The starting design was an 88-residue helical minibinder set against the beta subunit of an aromatic-ring-hydroxylating dioxygenase from Marinomonas.

Target sequence: MSNQTIENMLIEWQCQKLVTRSINLLDQGRWQELANCYTEDGELYRPSAPTVKIEGRDSILESFTSRPAKETCHALTNIEANIINEGLVVVTSRVVLFAANKKAEGIESMVQANADIFIGRFIDEIKSVNGEWLIAKRQGSIELHYKGTSDKTG

Starting binder sequence: SNLTPQERLELEVERAMIRVEAADRKFSEGLALRRARGSSPKTRRAMAEGWQKMKDVYEGLTPEQKERFSIFQPSTEEKLAEYERILQ

The predicted pose of the binder on its target:
Amino acid sequence: MSNQTIENMLIEWQCQKLVTRSINLLDQGRWQELANCYTEDGELYRPSAPTVKIEGRDSILESFTSRPAKETCHALTNIEANIINEGLVVVTSRVVLFAANKKAEGIESMVQANADIFIGRFIDEIKSVNGEWLIAKRQGSIELHYKGTSDKTG
Amino acid sequence: SNLTPQERLELEVERAMIRVEAADRKFSEGLALRRARGSSPKTRRAMAEGWQKMKDVYEGLTPEQKERFSIFQPSTEEKLAEYERILQ
Repeated sequence: MSNQTIENMLIEWQCQKLVTRSINLLDQGRWQELANCYTEDGELYRPSAPTVKIEGRDSILESFTSRPAKETCHALTNIEANIINEGLVVVTSRVVLFAANKKAEGIESMVQANADIFIGRFIDEIKSVNGEWLIAKRQGSIELHYKGTSDKTG
Repeated sequence: SNLTPQERLELEVERAMIRVEAADRKFSEGLALRRARGSSPKTRRAMAEGWQKMKDVYEGLTPEQKERFSIFQPSTEEKLAEYERILQ
């Protein structure tokens, strides 16, 4: 196996790991660590407002901290890294979003998820900055909506 | 501000969704308490306030805003009607 093949495998793994880690941080509500996954001048386009640019690590952090906490699971799938050049990788992924309007509280370890399930996509441009892979741009979108059923009559 | 019409629509609808979600949570938490501990004036007030806030935000949307809002929260009208029945 060539050295270039090994290097490419490592780069792809590191960028896919970054994307997966960032989604774990998002679901865990670890906002500062999530913001630190971005370059200082990073860009975020949220799935709910996909044409609105949020620019800069501090603005990205504010976009997360300004929303009420809720339980989410962004099940990330179909993760594909594409090396564009030595310092730029594009990672695409699909997301199945399960959410609830509240967080688990007290001794409860489970909350009822919303009946609506959204399926979206992230397109992540990832740049090498001083030997560290960071998200320079995340473009989110929602592509499918699965309308489930729920019983609130209890 | 220098927002395009589309950017403004997206932000306004996003804000409305956040407000409806918070109000829905207030109602749903009150309902959960009622089911666990029985009705009380405090839980009835919380539920009524949540329902009224959801209604005010949703009914205050323009037709264009409602169309976009409904992509992300398609069950809001059903919820408002159901919550009203529960309050009665």

All structures and effects on binding described here were computed, not measured.

The binder's first helix lay across several target loops. Its Glu7 and Leu11 rested on target Val52, Glu10 on target residues 49 to 51, and Ile18 on target Arg67 and Pro68. Binder Glu14 and Glu21 formed salt bridges with target Arg46 and Lys70, respectively, while Arg25 hydrogen-bonded to the target backbone. From the third helix and the following loop, binder Arg68, Phe72 and Pro74 covered a patch including target Ser48, Asp116, Ile142 and His145.

## Mutant 1: L31K and K79Q

Together, L31K and K79Q were expected to reduce affinity sharply. In the starting design, Leu31 in the first helix had no lasting contact with the target, and Lys79 in the fourth only grazed target Asn101. The mutant could not be placed reliably on the target, a result these sparse contacts did not explain. The starting design remained the running best.

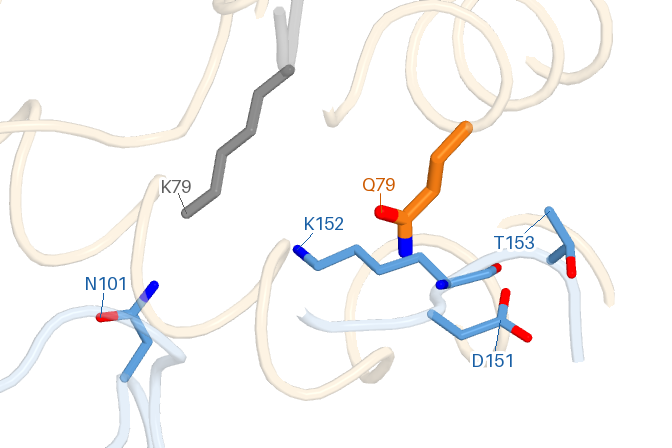
K79Q overlaid on the earlier pose, with the old side chain gray, the new one orange, and target Asn101, Asp151, Lys152 and Thr153 blue. Throughout, dashed lines are the polar contacts of just the one model drawn; the description keeps to bonds found in a majority of the models.

## Mutant 2: E10V

The change E10V was expected to reduce affinity greatly and was dropped. Binder Glu10 had lain against target Ala49, Pro50 and Thr51, hydrogen-bonding to both the side chain and backbone of Thr51. A valine side chain cannot form those bonds and is less comfortable in a helix, which may be why no convincing complex emerged.

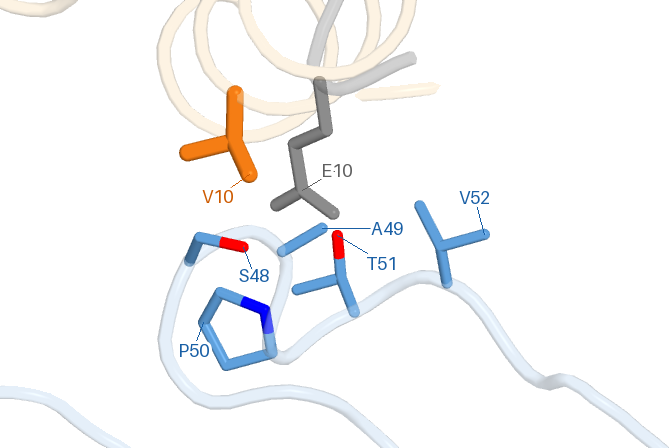
E10V beside target residues Ser48 to Val52.

## Mutant 3: E14D and D24R

Pairing E14D with D24R was expected to reduce affinity severely. Binder Glu14 had bonded to target Arg46 and Ser48, whereas Asp24, farther along the same helix, only brushed target Asn101. Shortening the first side chain or reversing the charge of the second could have unsettled the interface, but the mutant's placement was too uncertain to tell. Neither change was kept.

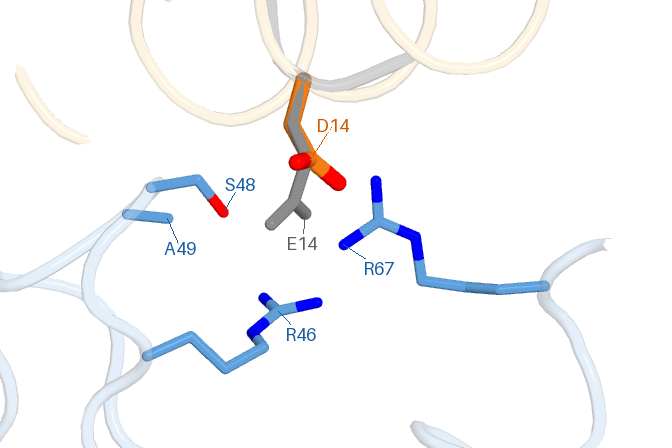
E14D on the earlier pose, with target Arg46, Ser48, Ala49 and Arg67.

## Mutant 4: E21D

E21D was expected to reduce affinity by a wide margin. Binder Glu21 had paired with target Lys70, and with aspartate there the model found no dependable binding arrangement. Aspartate keeps the charge but is one carbon shorter, suggesting that a negative charge needed sufficient reach to be useful here. Glutamate stayed.

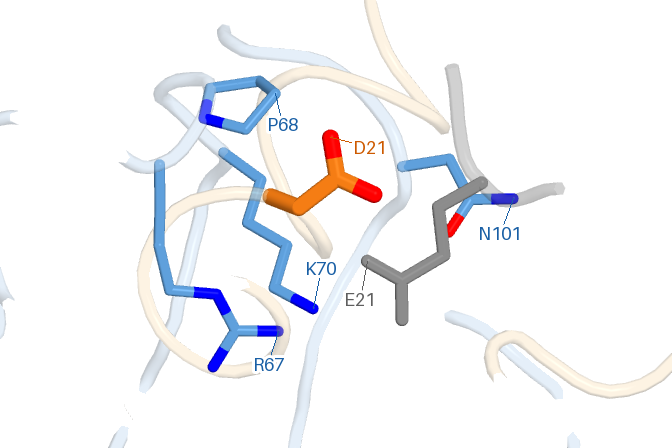
E21D on the earlier pose, near target Arg67, Pro68, Lys70 and Asn101.

## Mutant 5: F72S

With F72S, a large reduction in affinity was expected, and the change was discarded. The ring of binder Phe72 had extended from the third helix to rest on target Ser48 and Ile142. Small, polar serine offers little of that nonpolar surface, a plausible reason why the mutant had no well-defined position on the target.

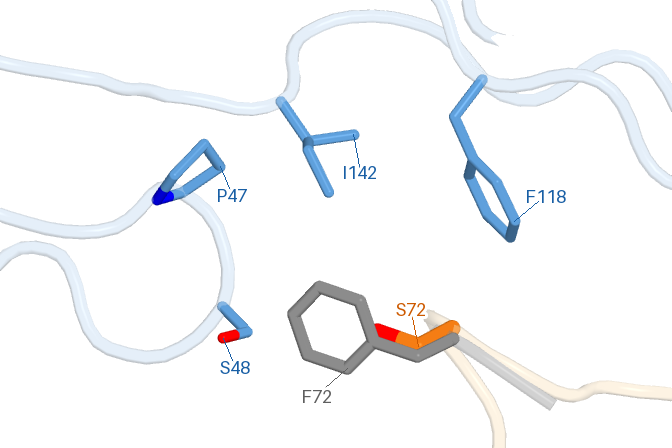
F72S on the earlier pose, facing target Pro47, Ser48, Phe118 and Ile142.

## Mutant 6: E10Y

The E10Y mutant was expected to have much lower affinity than the running best and was set aside. No trustworthy complex was obtained. Tyrosine can form hydrogen bonds, but its hydroxyl sits beyond a bulky, rigid ring. Like valine, it probably could not reproduce the fit of binder Glu10 against target Thr51.

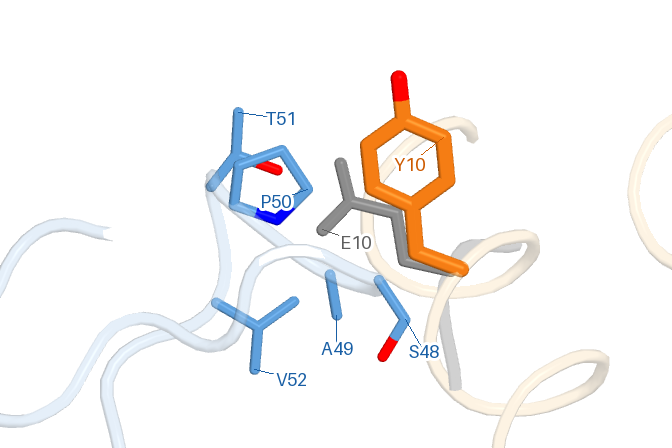
E10Y alongside the target loop from Ser48 to Val52.

## Mutant 7: K79T

On its own, K79T was expected to reduce affinity steeply, so lysine was retained. Binder Lys79 had made only glancing contact with target Asn101, too little to explain why the mutant's binding mode became uncertain. Threonine branches close to the backbone and might have disturbed the fourth helix, though this was conjecture.

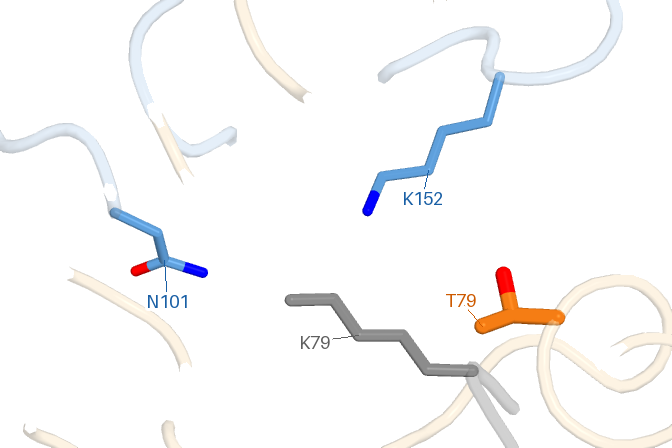
K79T on the earlier pose, with target Asn101 and Lys152.

## Mutant 8: L11F and E21Q

The combination of L11F and E21Q was expected to reduce affinity greatly and was not carried forward. Binder Leu11 had sat against target Val52, where phenylalanine would need more room. Glutamine preserves the length of binder Glu21 but lacks the charge for a salt bridge to target Lys70. Either change, or both, could have accounted for the lack of a reliable complex.

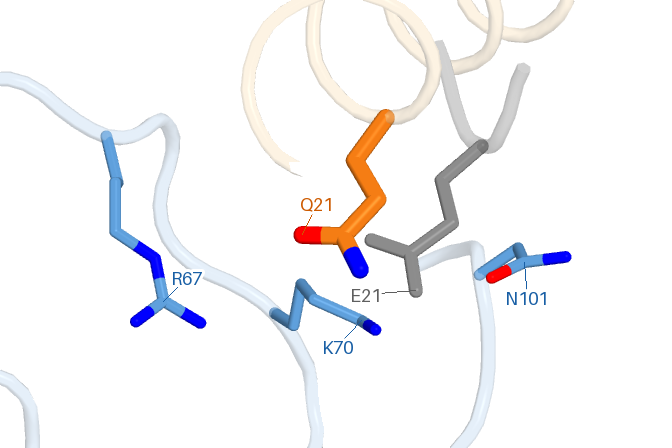
E21Q near target Arg67, Lys70 and Asn101.

## Mutant 9: D24G and F72K

A severe reduction in affinity was expected from D24G with F72K, and both were dropped. The mutant's position was unresolved. Binder Asp24 had scarcely met target Asn101, but glycine can loosen a helix regardless of contacts. Lysine replaced the binder ring beside target Ile142 with a flexible, charged chain. The result agreed with F72S, although the two changes could not be separated.

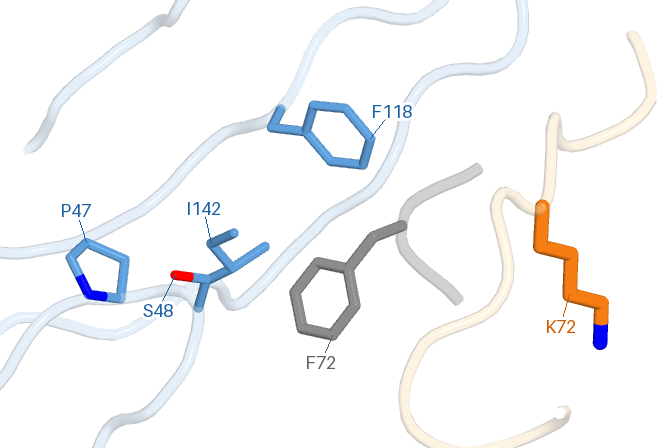
F72K on the earlier pose, facing target Pro47, Ser48, Phe118 and Ile142.

## Mutant 10: E82L

E82L was expected to reduce affinity sharply. Binder Glu82, in the fourth helix, had only skimmed Lys152 and Thr153 near the end of the target chain, and the mutant yielded no credible placement. Such light contacts did not account for so large an effect. The starting design was still the running best.

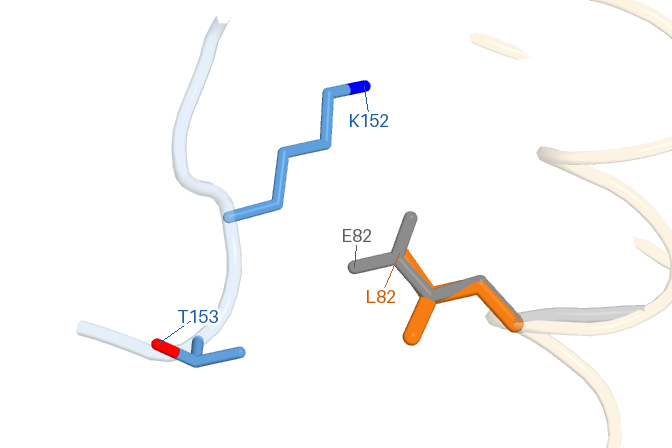
E82L on the earlier pose, beside target Lys152 and Thr153.

## Mutant 11: E7Q

The change E7Q was expected to enhance affinity, and this mutant became the running best. Binder Glu7, early in the first helix, had simply leaned on target Val52. Gln7 kept that contact, also lay against target Thr51, and hydrogen-bonded to its backbone. The two side chains are nearly the same size, but glutamine's amide can donate a hydrogen bond to a backbone carbonyl, which charged glutamate cannot. That ability probably underlay the gain.

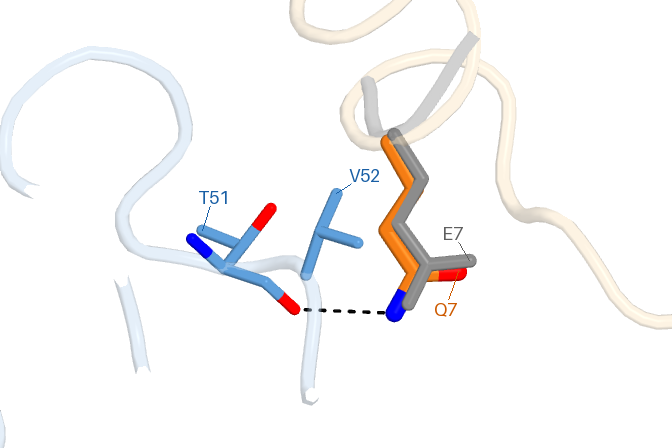
E7Q next to target Thr51 and Val52.

## Mutant 12: R85G

Added to the E7Q design, R85G was expected to leave affinity essentially unchanged. Neither arginine nor glycine at this position, late in the binder's fourth helix, held a persistent contact with the target, so there was apparently little to lose or gain. The change was not adopted.

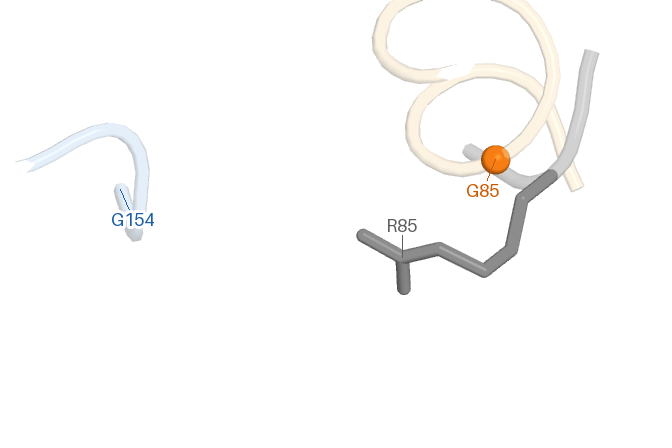
R85G shown with target Gly154.

## Mutant 13: E10D

E10D was expected to reduce affinity greatly, leaving the running best as it was. Binder Asp10 still touched target Ala49 and hydrogen-bonded to the Thr51 side chain, but it lost the backbone bond and the close fit against Pro50 and Thr51. Elsewhere, binder Gln7 came away from target Val52, while binder Arg25 gained contact with target Pro68. Taken with the valine and tyrosine mutants, this suggested that the loop required both glutamate's length and its hydrogen-bonding tip.

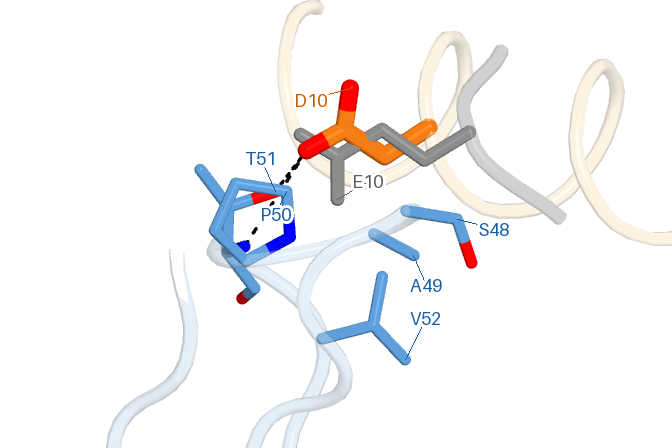
E10D beside target residues Ser48 to Val52.

## Mutant 14: I18W and R25N

Together, I18W and R25N were expected to enhance affinity greatly, and both joined E7Q in the running best. Binder Trp18 lay on target Arg67 and Pro68, as isoleucine had, but with a broad ring of the kind that stacks well against arginine and proline. Binder Asn25 preserved arginine's hydrogen bond to the target Ala69 backbone and its contact with target Lys102, and added a bond to the Lys102 backbone. A short, neutral amide may have suited this lysine-bearing region better than a long, positive side chain.

Binder Met17, Glu21 and Ser28 also gained contacts with target Ser48, Pro68 and Asn101, respectively, suggesting that the first helix had settled closer. Neither change was tested alone, so the credit belonged to the pair.

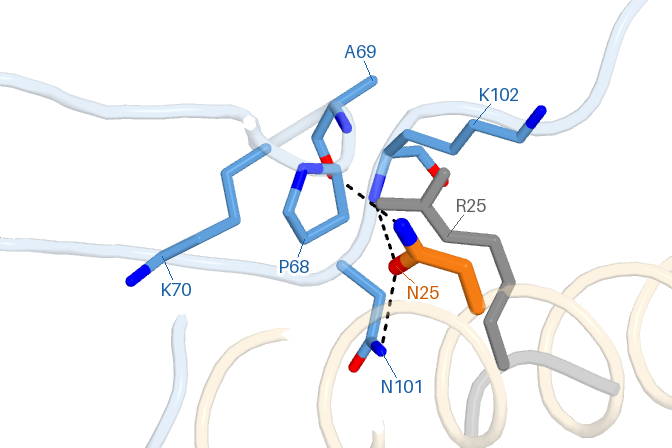
R25N among target Pro68, Ala69, Lys70, Asn101 and Lys102.

## Mutant 15: P74D and E78Y

Introducing P74D and E78Y was expected to reduce affinity severely, and neither was kept. In the running best, loop residue Pro74 nestled against target Asp116, Phe118 and His145, and Glu78 in the fourth helix formed a salt bridge with target Lys147. The mutant could not be positioned with any certainty. Aspartate might have been repelled by target Asp116, and tyrosine removed the charge needed for the bridge, so both were plausible causes.

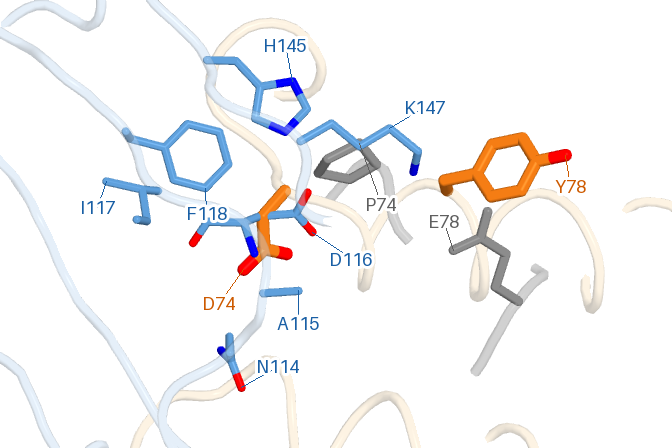
P74D and E78Y on the earlier pose, with target residues including Asp116, Phe118, His145 and Lys147.

## Mutant 16: E14D and D24R

The pair E14D and D24R, now made in the updated running best, was again expected to reduce affinity greatly and was dropped. This time the complex could be interpreted. Binder Asp14 kept the salt bridge to target Arg46 and the hydrogen bond to Ser48, but no longer fitted snugly against either. Binder Asp24 had hydrogen-bonded to target Asn101, whereas Arg24 merely grazed Asn101 and Asn114. Binder Met17 also parted from target Ser48, and binder Phe72 from target Pro47. Preserving a salt bridge was apparently not enough when the surrounding fit loosened, though neither change could be singled out.

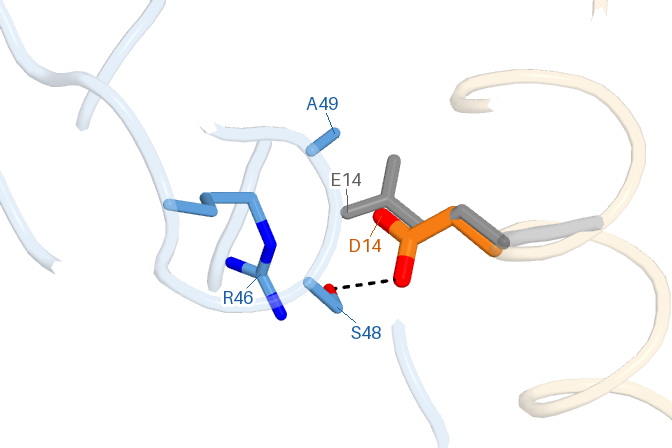
E14D facing target Arg46, Ser48 and Ala49.

## Mutant 17: E14W and A32E

With E14W and A32E, a steep reduction in affinity was expected, and the running best stood. No clear binding mode emerged. Bulky, uncharged tryptophan could not replace the salt bridge from binder Glu14 to target Arg46 and may have crowded Ser48. Binder Ala32, later in the first helix, had only lightly met target Ala104 and Ile107, but placing a charge by those nonpolar residues could also have contributed.

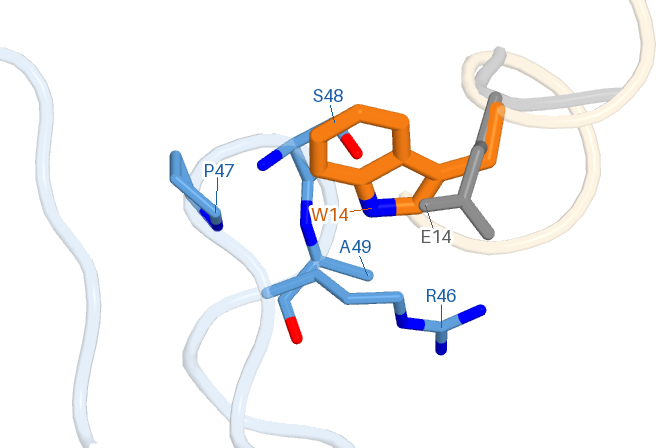
E14W on the earlier pose, with target residues Arg46 to Ala49.

## Mutant 18: P74Y and K79L

P74Y combined with K79L was expected to reduce affinity and was not retained. Binder Tyr74 kept contact with target Asp116 but exchanged Phe118 and His145 for Lys147 and a hydrogen bond to the Gly148 backbone. Binder position 79 stayed marginal, brushing target Ser150 and Lys152 instead of Asn101 and Asn114.

Elsewhere, binder Glu21 settled against target Lys70, and the binder Ile71 backbone bonded to target His145. However, binder Glu14, Met17 and Phe72 lost their close fit with target Arg46, Ser48 and Pro47, respectively. The losses appeared to outweigh the new contacts, with each change's share unknown.

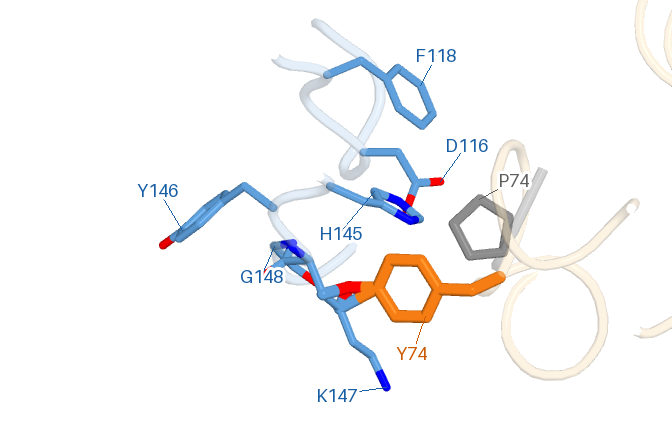
P74Y among target Asp116, Phe118 and His145 to Gly148.

## The overall best and what the predictions favored

The best design was mutant 14, carrying E7Q, I18W and R25N. It had a confidently modelled interface and a much higher expected affinity than the starting design.

Final binder sequence: SNLTPQQRLELEVERAMWRVEAADNKFSEGLALRRARGSSPKTRRAMAEGWQKMKDVYEGLTPEQKERFSIFQPSTEEKLAEYERILQ

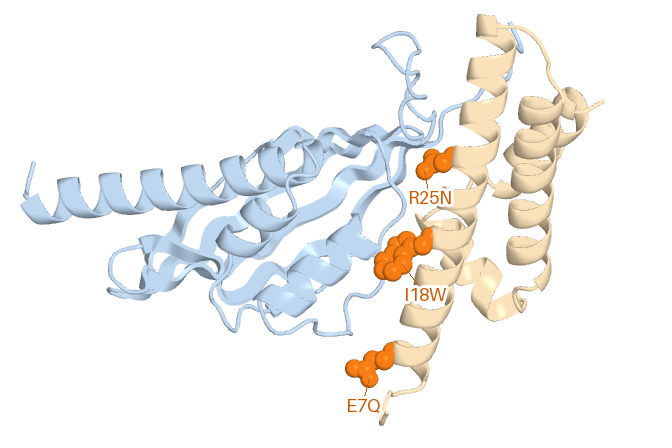
The whole final complex, with the target pale blue, the binder pale orange and side chains that differ from the start as orange spheres.

The predictions favored a first helix whose polar side chains matched the target's loops in both reach and chemistry. That meant glutamate at binder positions 10, 14 and 21, facing target Thr51, Arg46 and Lys70, and glutamine at position 7 to bond with the target backbone. Tryptophan at 18, over target Arg67 and Pro68, was favored jointly with a backbone-binding asparagine at 25. On the neighboring patch, the preferred binder kept an aromatic ring at 72 against target Ile142. Evidence from paired changes also supported keeping leucine at 11, compact proline at 74, and acidic residues at 24 and 78.

The predictions argued against shortening or neutralizing the glutamates at 10, 14 and 21, replacing them with bulky rings, or putting a polar side chain at 72. They also favored keeping binder Lys79 and Glu82, where slight contact with the target did not mean that a residue could be freely replaced.